# Nanobody recognition of a YdhG-like protein

The target is a YdhG-like domain-containing protein from Maritalea, and the sequence used here may be one domain of it. The binding site is mostly helical, with acidic and other polar side chains set among small nonpolar ones. The binder is a 117-residue nanobody.

Target sequence: MTEITPEQFLQTIEDPQRRADCTRIHDMMLAASDWPAKMWGPCVIGYSSYKYKYPSGHSGETFRIGFANRKNQITLYILWYPDKDDPLLAKLGKHKIGKGCLYIKRLSDIDESVLEQLIARAVREFGQRHEIVE

Starting nanobody: EVQLVESGGGLVQPGGSLRLSCVGSGRTSDLIFTGWYRQAPGQEPEFLARIGRFGFPIYADSVKGRFTISRDLAKSTVYLQMDYLKPEDTAVYYCNALQSGETEKAWGQGTQVTVSS

Here is the predicted structure of the unmutated complex.
Amino acid sequence: MTEITPEQFLQTIEDPQRRADCTRIHDMMLAASDWPAKMWGPCVIGYSSYKYKYPSGHSGETFRIGFANRKNQITLYILWYPDKDDPLLAKLGKHKIGKGCLYIKRLSDIDESVLEQLIARAVREFGQRHEIVE
Amino acid sequence: EVQLVESGGGLVQPGGSLRLSCVGSGRTSDLIFTGWYRQAPGQEPEFLARIGRFGFPIYADSVKGRFTISRDLAKSTVYLQMDYLKPEDTAVYYCNALQSGETEKAWGQGTQVTVSS
């Protein structure tokens, strides 16, 4: 079990720009949710949790929202069913999307106030977009 | 560390309005958010509102449309405008804030709001 805190993890990031960006994203996630944060893997910070059960019968627990510091990008887990016509994404700036996630290289490529709105939307809509068994 | 002081509480008749102030001092430049809670006797503390670094407000459903959070960055002050007050709004109102890098919130001492005829 990883025992380091998200704040300790952030201090391990060697590149000063990436450390500042990840710290700022961490702060945005806390401001939007006020949910407890912890490490959900070697480079993943997750906020709160929920239990799920797949139709196959497999179940587990994972974080509600979160982000990862990856080698070439920052991955934000805030887009459950992304719509290419999403007006907030259109205003965001340079990004890519995947299933359930948003990719950015650096905060200077995007509008931080739009990102804050995207995170707040994810928090607000979490229960509407997920089947939670508990 | 940041210190928070609430003011503006008092006695008000039902249907009336109050504006609470939360003045921050000390290390206020790295606040992630500032918010408001209330607690009535025998009740669990209730989240009301918070406002983040970019001024985006978040409200509890119970007060949406009646309460407005705002801020004045030059004065390091966050306000809670409370309109159409009801006896059920009677409580001690607390502001809090979370600083970047901290895990525990800073809390004010609270201000009493009493809604009664």
């Amino acid at each position: 079990m990883t025992e380091i805190t998200p704040e300790q993890f952030l201090q391990t990031i060697e590149d000063p720009q990436r450390r500042a960006d990840c710290t700022r994203i961490h702060d945005m996630m806390l401001a939007a949710s006020d949910w407890p944060a912890k490490m959900w893997g070697p480079c993943v910070i997750g906020y709160s949790s929920y239990k799920y059960k797949y139709p196959s019968g497999h179940s587990g627990e994972t974080f509600r929202i979160g982000f990862a510091n990856r080698k070439n990008q920052i991955t934000l887990y805030i887009l459950w069913y992304p719509d290419k016509d999403d007006p907030l994404l259109a205003k965001l700036g340079k990004h890519k999307i995947g299933k359930g996630c948003l990719y950015i290289k650096r905060l200077s490529d995007i509008d931080e106030s739009v990102l804050e709105q995207l995170i707040a939307r994810a928090v607000r809509e979490f229960g509407q977009r997920h089947e939670i068994v508990e | 560390e940041v210190q928070l002081v609430e003011s503006g509480g008092g006695l008000v008749q039902p249907g009336g309005s109050l504006r609470l102030s939360c003045v921050g001092s000390g290390r206020t430049s790295d606040l992630i958010f500032t918010g408001w809670y209330r607690q009535a006797p025998g009740q669990e503390p209730e989240f009301l509102a918070r406002i983040g670094r970019f001024g985006f407000p978040i409200y509890a459903d119970s007060v949406k449309g009646r309460f407005t959070i705002s801020r004045d960055l030059a004065k390091s002050t966050v306000y809670l405008q409370m309109d159409y007050l009801k006896p059920e709004d009677t409580a001690v109102y607390y502001c809090n804030a979370l600083q970047s890098g901290e895990t525990e919130k800073a809390w004010g001492q609270g201000t009493q709001v009493t809604v009664s005829s």

Numbering is sequential along each chain and follows no antibody scheme. The site comprises helical residues between T23 and S33, the loop residue D34, and a second helical stretch from E112 to A120.

All structures and binding effects here are computed rather than measured. Every substitution is made in the nanobody, and each design is built on and compared with the template, the best design so far.

## R50Y

R50Y probably impairs binding. In the starting nanobody, R50 of CDR2 hydrogen-bonds to the backbone of target A31, A32 and S33 and lies against D34. The tyrosine variant has no reliably predicted pose. Backbone carbonyls at the end of a helix are good partners for arginine's branched, positive tip, which a single hydroxyl presumably cannot replace. The template is unchanged.

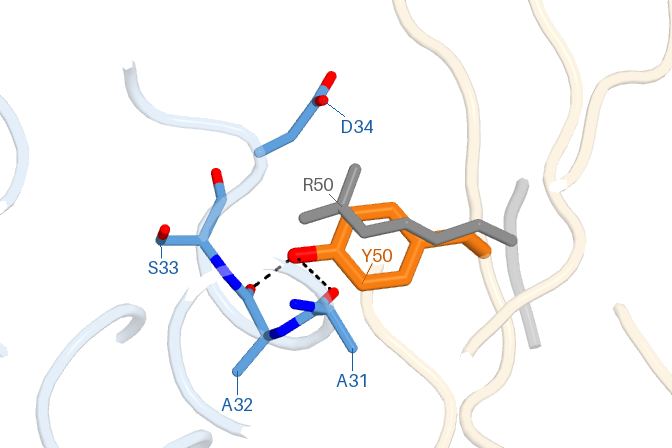
R50Y beside target A31, A32, S33 and D34, with the old side chain gray, the new one orange and target residues blue. Each close-up shows one of several predicted models, with close polar atoms joined by dashes; the description keeps to bonds found in a majority of the models.

## I32R/R50F

Predicted engagement of the target wanes with I32R/R50F. Nanobody I32, in CDR1, normally rests on target D27, L30 and A31. The pair puts a charge at this largely nonpolar contact and strips position 50 of its side-chain hydrogen bonding. The pose becomes uncertain, and the two effects cannot be separated. Neither substitution is kept.

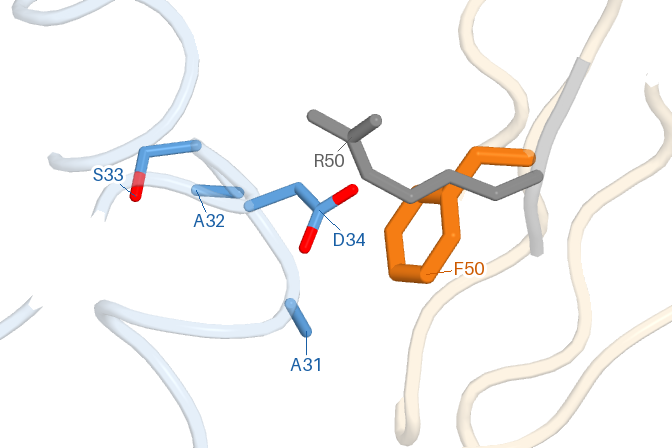
R50F laid onto the template's pose, near target A31, A32, S33 and D34.

## G52A

The expectation is that G52A strengthens binding. The CDR2 glycine only grazes target E116, while alanine also brushes A31; elsewhere, nanobody I32 loses contact with target L30. The methyl group may fill a little space between the helices or steady the loop. This design becomes the template.

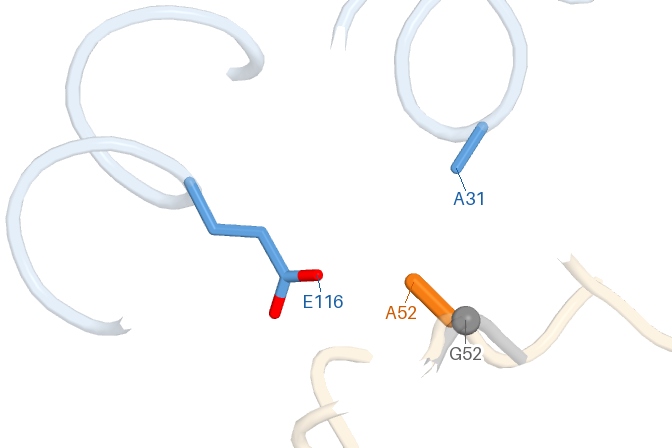
G52A with target A31 and E116.

## F54L

For F54L, the prediction is essentially no effect. F54 of CDR2 lies on target E112, S113 and E116. Leucine retains both glutamates and exchanges S113 for R24, while nanobody F56 loses E116. Either nonpolar side chain can apparently cover the carbon stems of these charged residues. The template keeps F54.

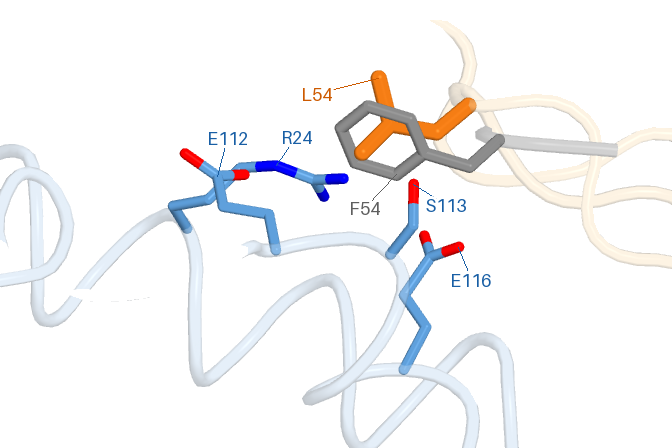
F54L with target R24, E112, S113 and E116.

## T103Y

The binder bearing T103Y is predicted to underperform the template. T103 of CDR3 touches target E7, outside the main site. With tyrosine the pose is uncertain, perhaps because the loop accommodates the ring poorly. Threonine stays.

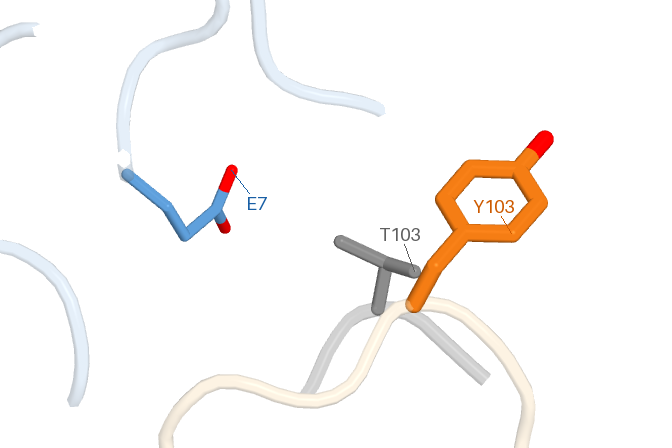
T103Y near target E7.

## R50Y with A52 present

On this template, R50Y probably impairs binding severely. Again the arginine's hydrogen bonds to the target backbone at A31, A32 and S33 are given up, and no dependable pose emerges. Alanine at 52 does not compensate, and R50 is retained.

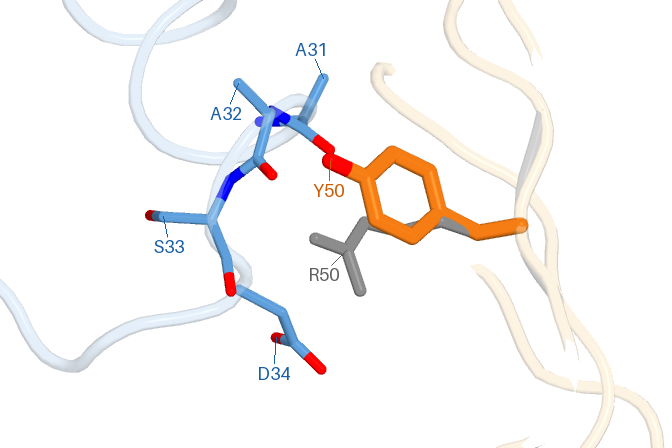
R50Y laid onto the template's pose, beside target A31, A32, S33 and D34.

## G55V/F56L

Modelled engagement declines with G55V/F56L. Valine at CDR2 position 55 leans on target E116, which glycine only skims. Leucine, however, keeps none of F56's steady contacts with E116, Q117 and A120, and nanobody R50 loses its bond to the target's S33 backbone. Replacing a flexible glycine may distort the turn, but either substitution could be responsible. Both are dropped.

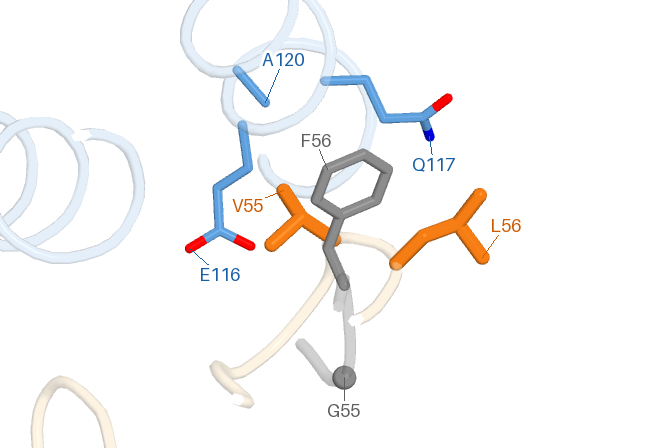
G55V/F56L with target E116, Q117 and A120.

## A52V

A52V is expected to weaken binding. Valine sits more firmly than alanine on target A31 and E116, but nanobody F33 loses target L30, and F56 loses E116. Branching so near the backbone may push neighboring residues out of place. Alanine remains.

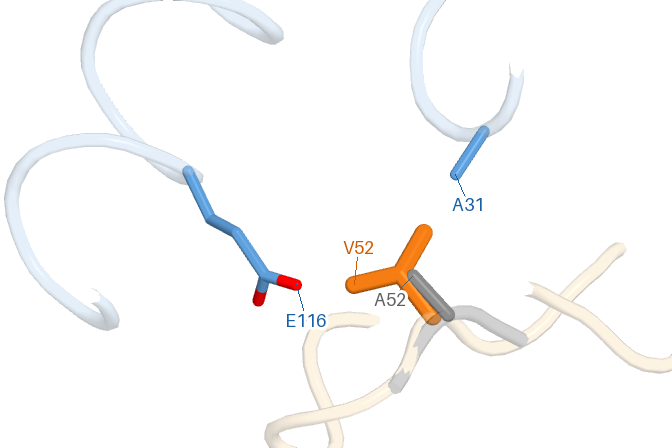
A52V with target A31 and E116.

## K105N

The prediction for K105N is strongly unfavorable. K105 of CDR3 forms a salt bridge with target D34, which also accepts a hydrogen bond from framework Y37. Asparagine is shorter and neutral, and the variant cannot be placed with confidence. Charge and reach both seem to matter, and lysine is kept.

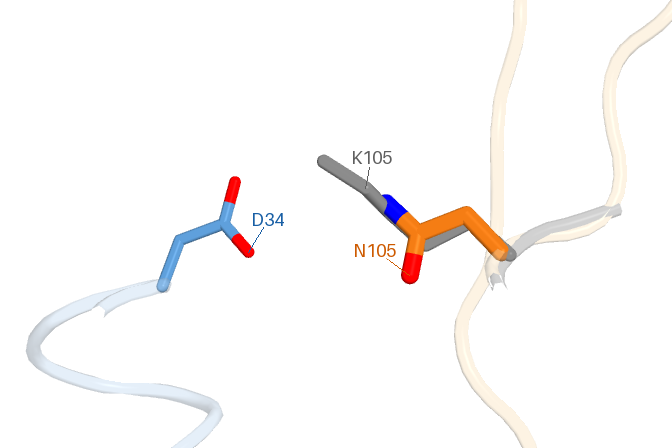
K105N laid onto the template's pose, near target D34.

## F56V

The binder bearing F56V is predicted to outperform the template. Valine gives up the ring's contact with target A120 but still touches E116 and Q117. The nanobody backbone at both 56 and 53 now hydrogen-bonds to E116, although I58 loses target A32. The compact side chain plausibly lets CDR2 settle around the glutamate. This design is the new template.

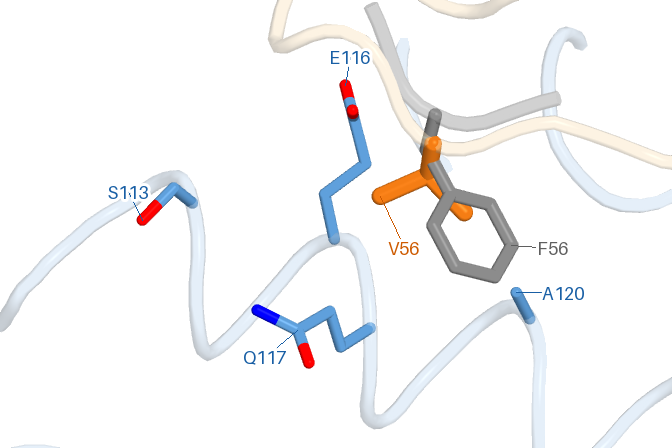
F56V with target S113, E116, Q117 and A120.

## T103Y with V56 present

T103Y probably impairs binding greatly here. Threonine scarcely reaches target E7, whereas tyrosine rests against it and forms a hydrogen bond. These contacts do not explain the result, and they show that an added bond need not improve a design. The substitution is discarded.

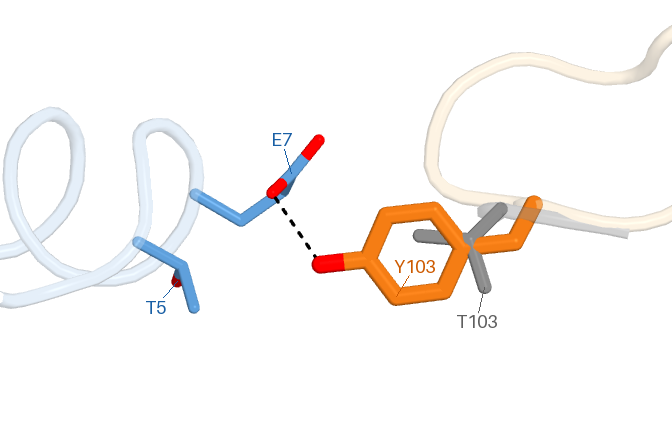
T103Y with target T5 and E7.

## F54L with V56 present

Computed engagement falls sharply with F54L on this template. F54 covers target E112, S113 and E116, and its backbone now bonds to E116. The leucine variant has no reliable pose. Since the same exchange was neutral earlier, its effect seems to depend on the surrounding loop. F54 stays.

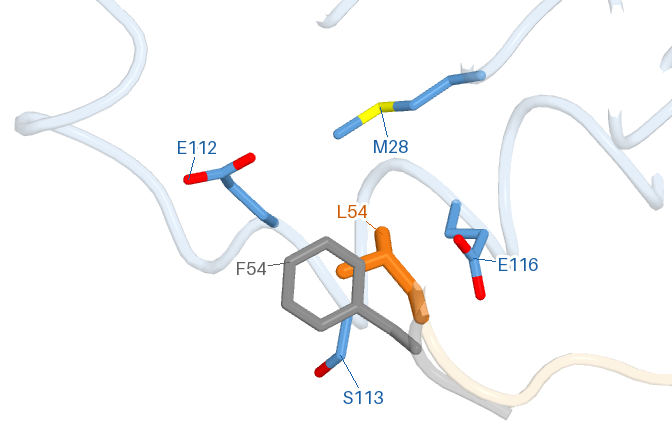
F54L laid onto the template's pose, with target M28, E112, S113 and E116.

## A52L/P57I

A52L/P57I is expected to strengthen binding. Alanine at 52 touches only target E116 in this template, whereas leucine spans both helices, reaching A31 and A32 as well. Nanobody I58 regains target A32, while F33 loses L30. Position 57, also in CDR2, has no steady target contact before or after. Leucine may fill the gap without valine's crowding near the backbone, but removing proline could also reshape the loop, so the credit belongs to the pair. Both are carried forward.

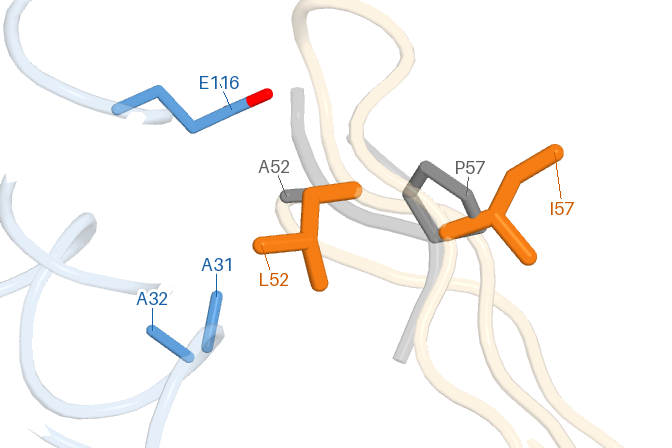
A52L/P57I with target A31, A32 and E116.

## R50L

For R50L, the predicted effect is highly unfavorable. The template's arginine bonds to the backbone of target A31 and A32. Leucine's side chain cannot donate hydrogen bonds, and the pose becomes uncertain. An aliphatic replacement thus appears no more suitable than an aromatic one, and arginine remains.

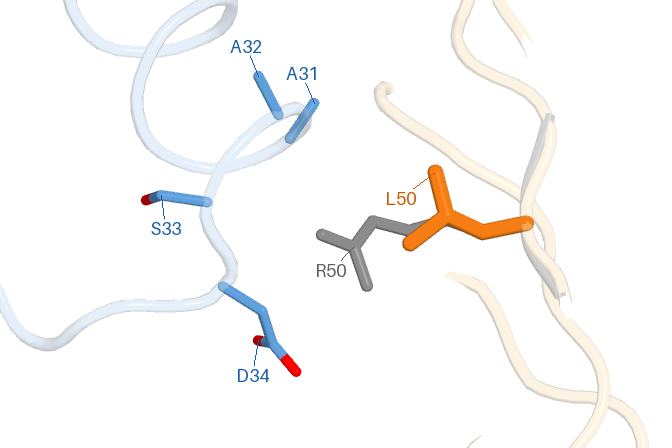
R50L laid onto the template's pose, beside target A31, A32, S33 and D34.

## L31I

The binder bearing L31I is predicted to surpass the template. Neither side chain at this CDR1 position touches the target steadily, so the contacts offer no explanation; an indirect effect on loop shape is possible. The design becomes the template.

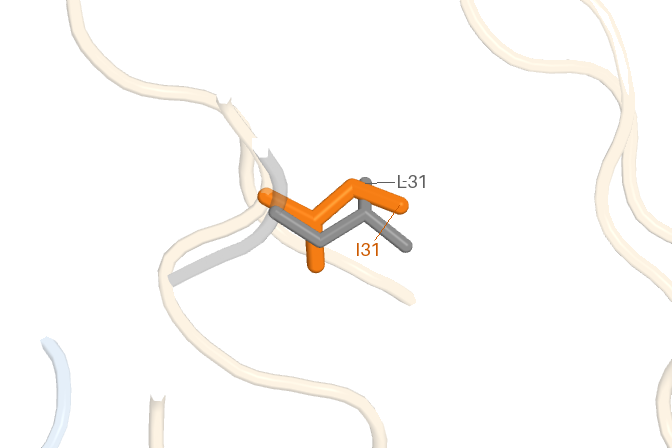
L31I, with no target residue close enough to be drawn.

## T103K

T103K probably makes no real difference to binding. Neither threonine nor lysine holds a steady target contact in this setting. Lysine could in principle pair with target E7, but no lasting salt bridge appears. The template keeps threonine.

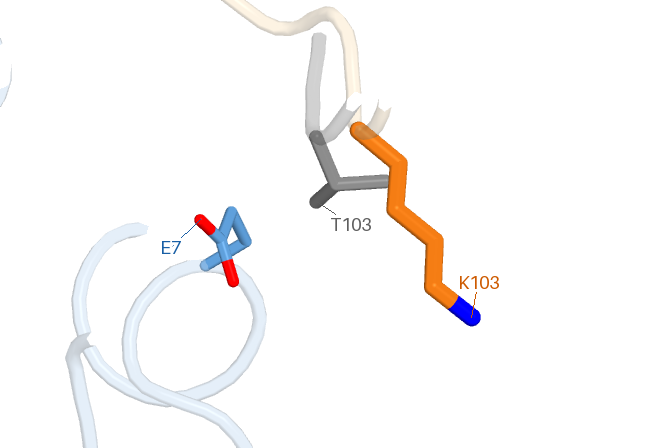
T103K near target E7.

## F54L with I31, L52, V56 and I57 present

Predicted engagement stays about the same with F54L this time. Leucine loses the ring's contact with target M28 but preserves E112, S113 and E116, including the backbone bond to E116. Nanobody R53 trades its own backbone bond to E116 for a salt bridge with E112 and contact with R24. The gains and losses seem to cancel, and F54 is retained.

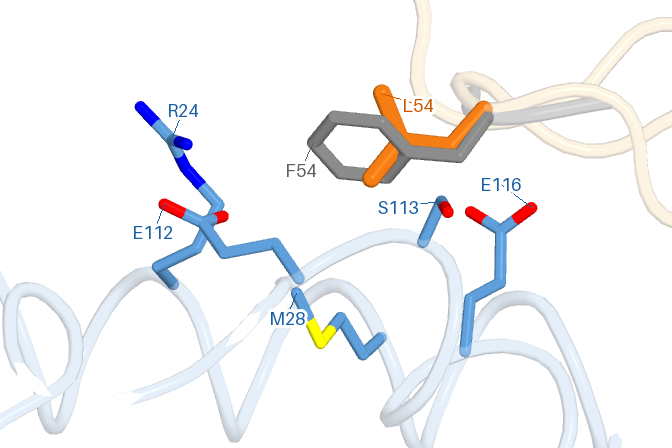
F54L with target R24, M28, E112, S113 and E116.

## L52H

The expectation is that L52H weakens binding drastically. Leucine nestles against target A31, A32 and E116, whereas the histidine variant yields no trustworthy pose. A rigid, polar ring probably fits poorly against the two alanine methyl groups. The template is unchanged.

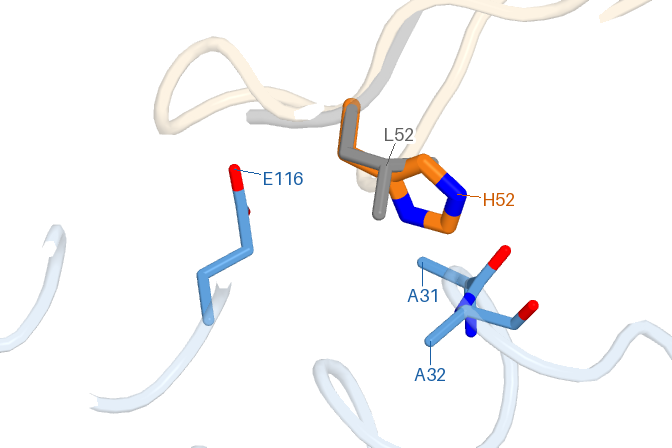
L52H laid onto the template's pose, with target A31, A32 and E116.

## What the target asks of a binder

The best design carries L31I, G52L, F56V and P57I relative to the start. It is predicted to bind far better than the starting nanobody, and its interface is modelled with confidence.

Final nanobody: EVQLVESGGGLVQPGGSLRLSCVGSGRTSDIIFTGWYRQAPGQEPEFLARILRFGVIIYADSVKGRFTISRDLAKSTVYLQMDYLKPEDTAVYYCNALQSGETEKAWGQGTQVTVSS

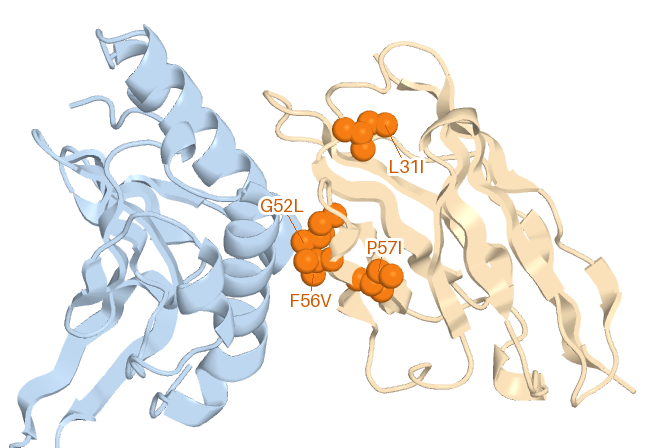
The final complex, with the target pale blue, the nanobody pale orange and side chains that differ from the start as orange spheres.

The predictions favor two positively charged anchors on the nanobody: R50 at the target backbone of A31, A32 and S33, and K105 at D34. Around them, nanobody I32, F33, I58 and L98 cover the target's nonpolar L30, A31 and A32, while Y37 and S100 hydrogen-bond to D34 and D27, respectively. None of these supporting positions is varied alone, so their preferences are less certain.

On the second helix, the predictions favor a CDR2 whose backbone, from 53 to 56, hydrogen-bonds to target E116. The preferred loop has leucine at 52 (introduced together with I57), glycine at 55 and compact valine at 56. Phenylalanine is the safer choice at 54, where leucine is neutral at best. Isoleucine is preferred at CDR1 position 31, despite making no steady contact.

The changes to avoid, by the same predictions, are aromatic or aliphatic replacements for R50, loss of the lysine at 105, valine or histidine at 52, the G55V/F56L pair, and tyrosine at 103, even where it gains a hydrogen bond to the target.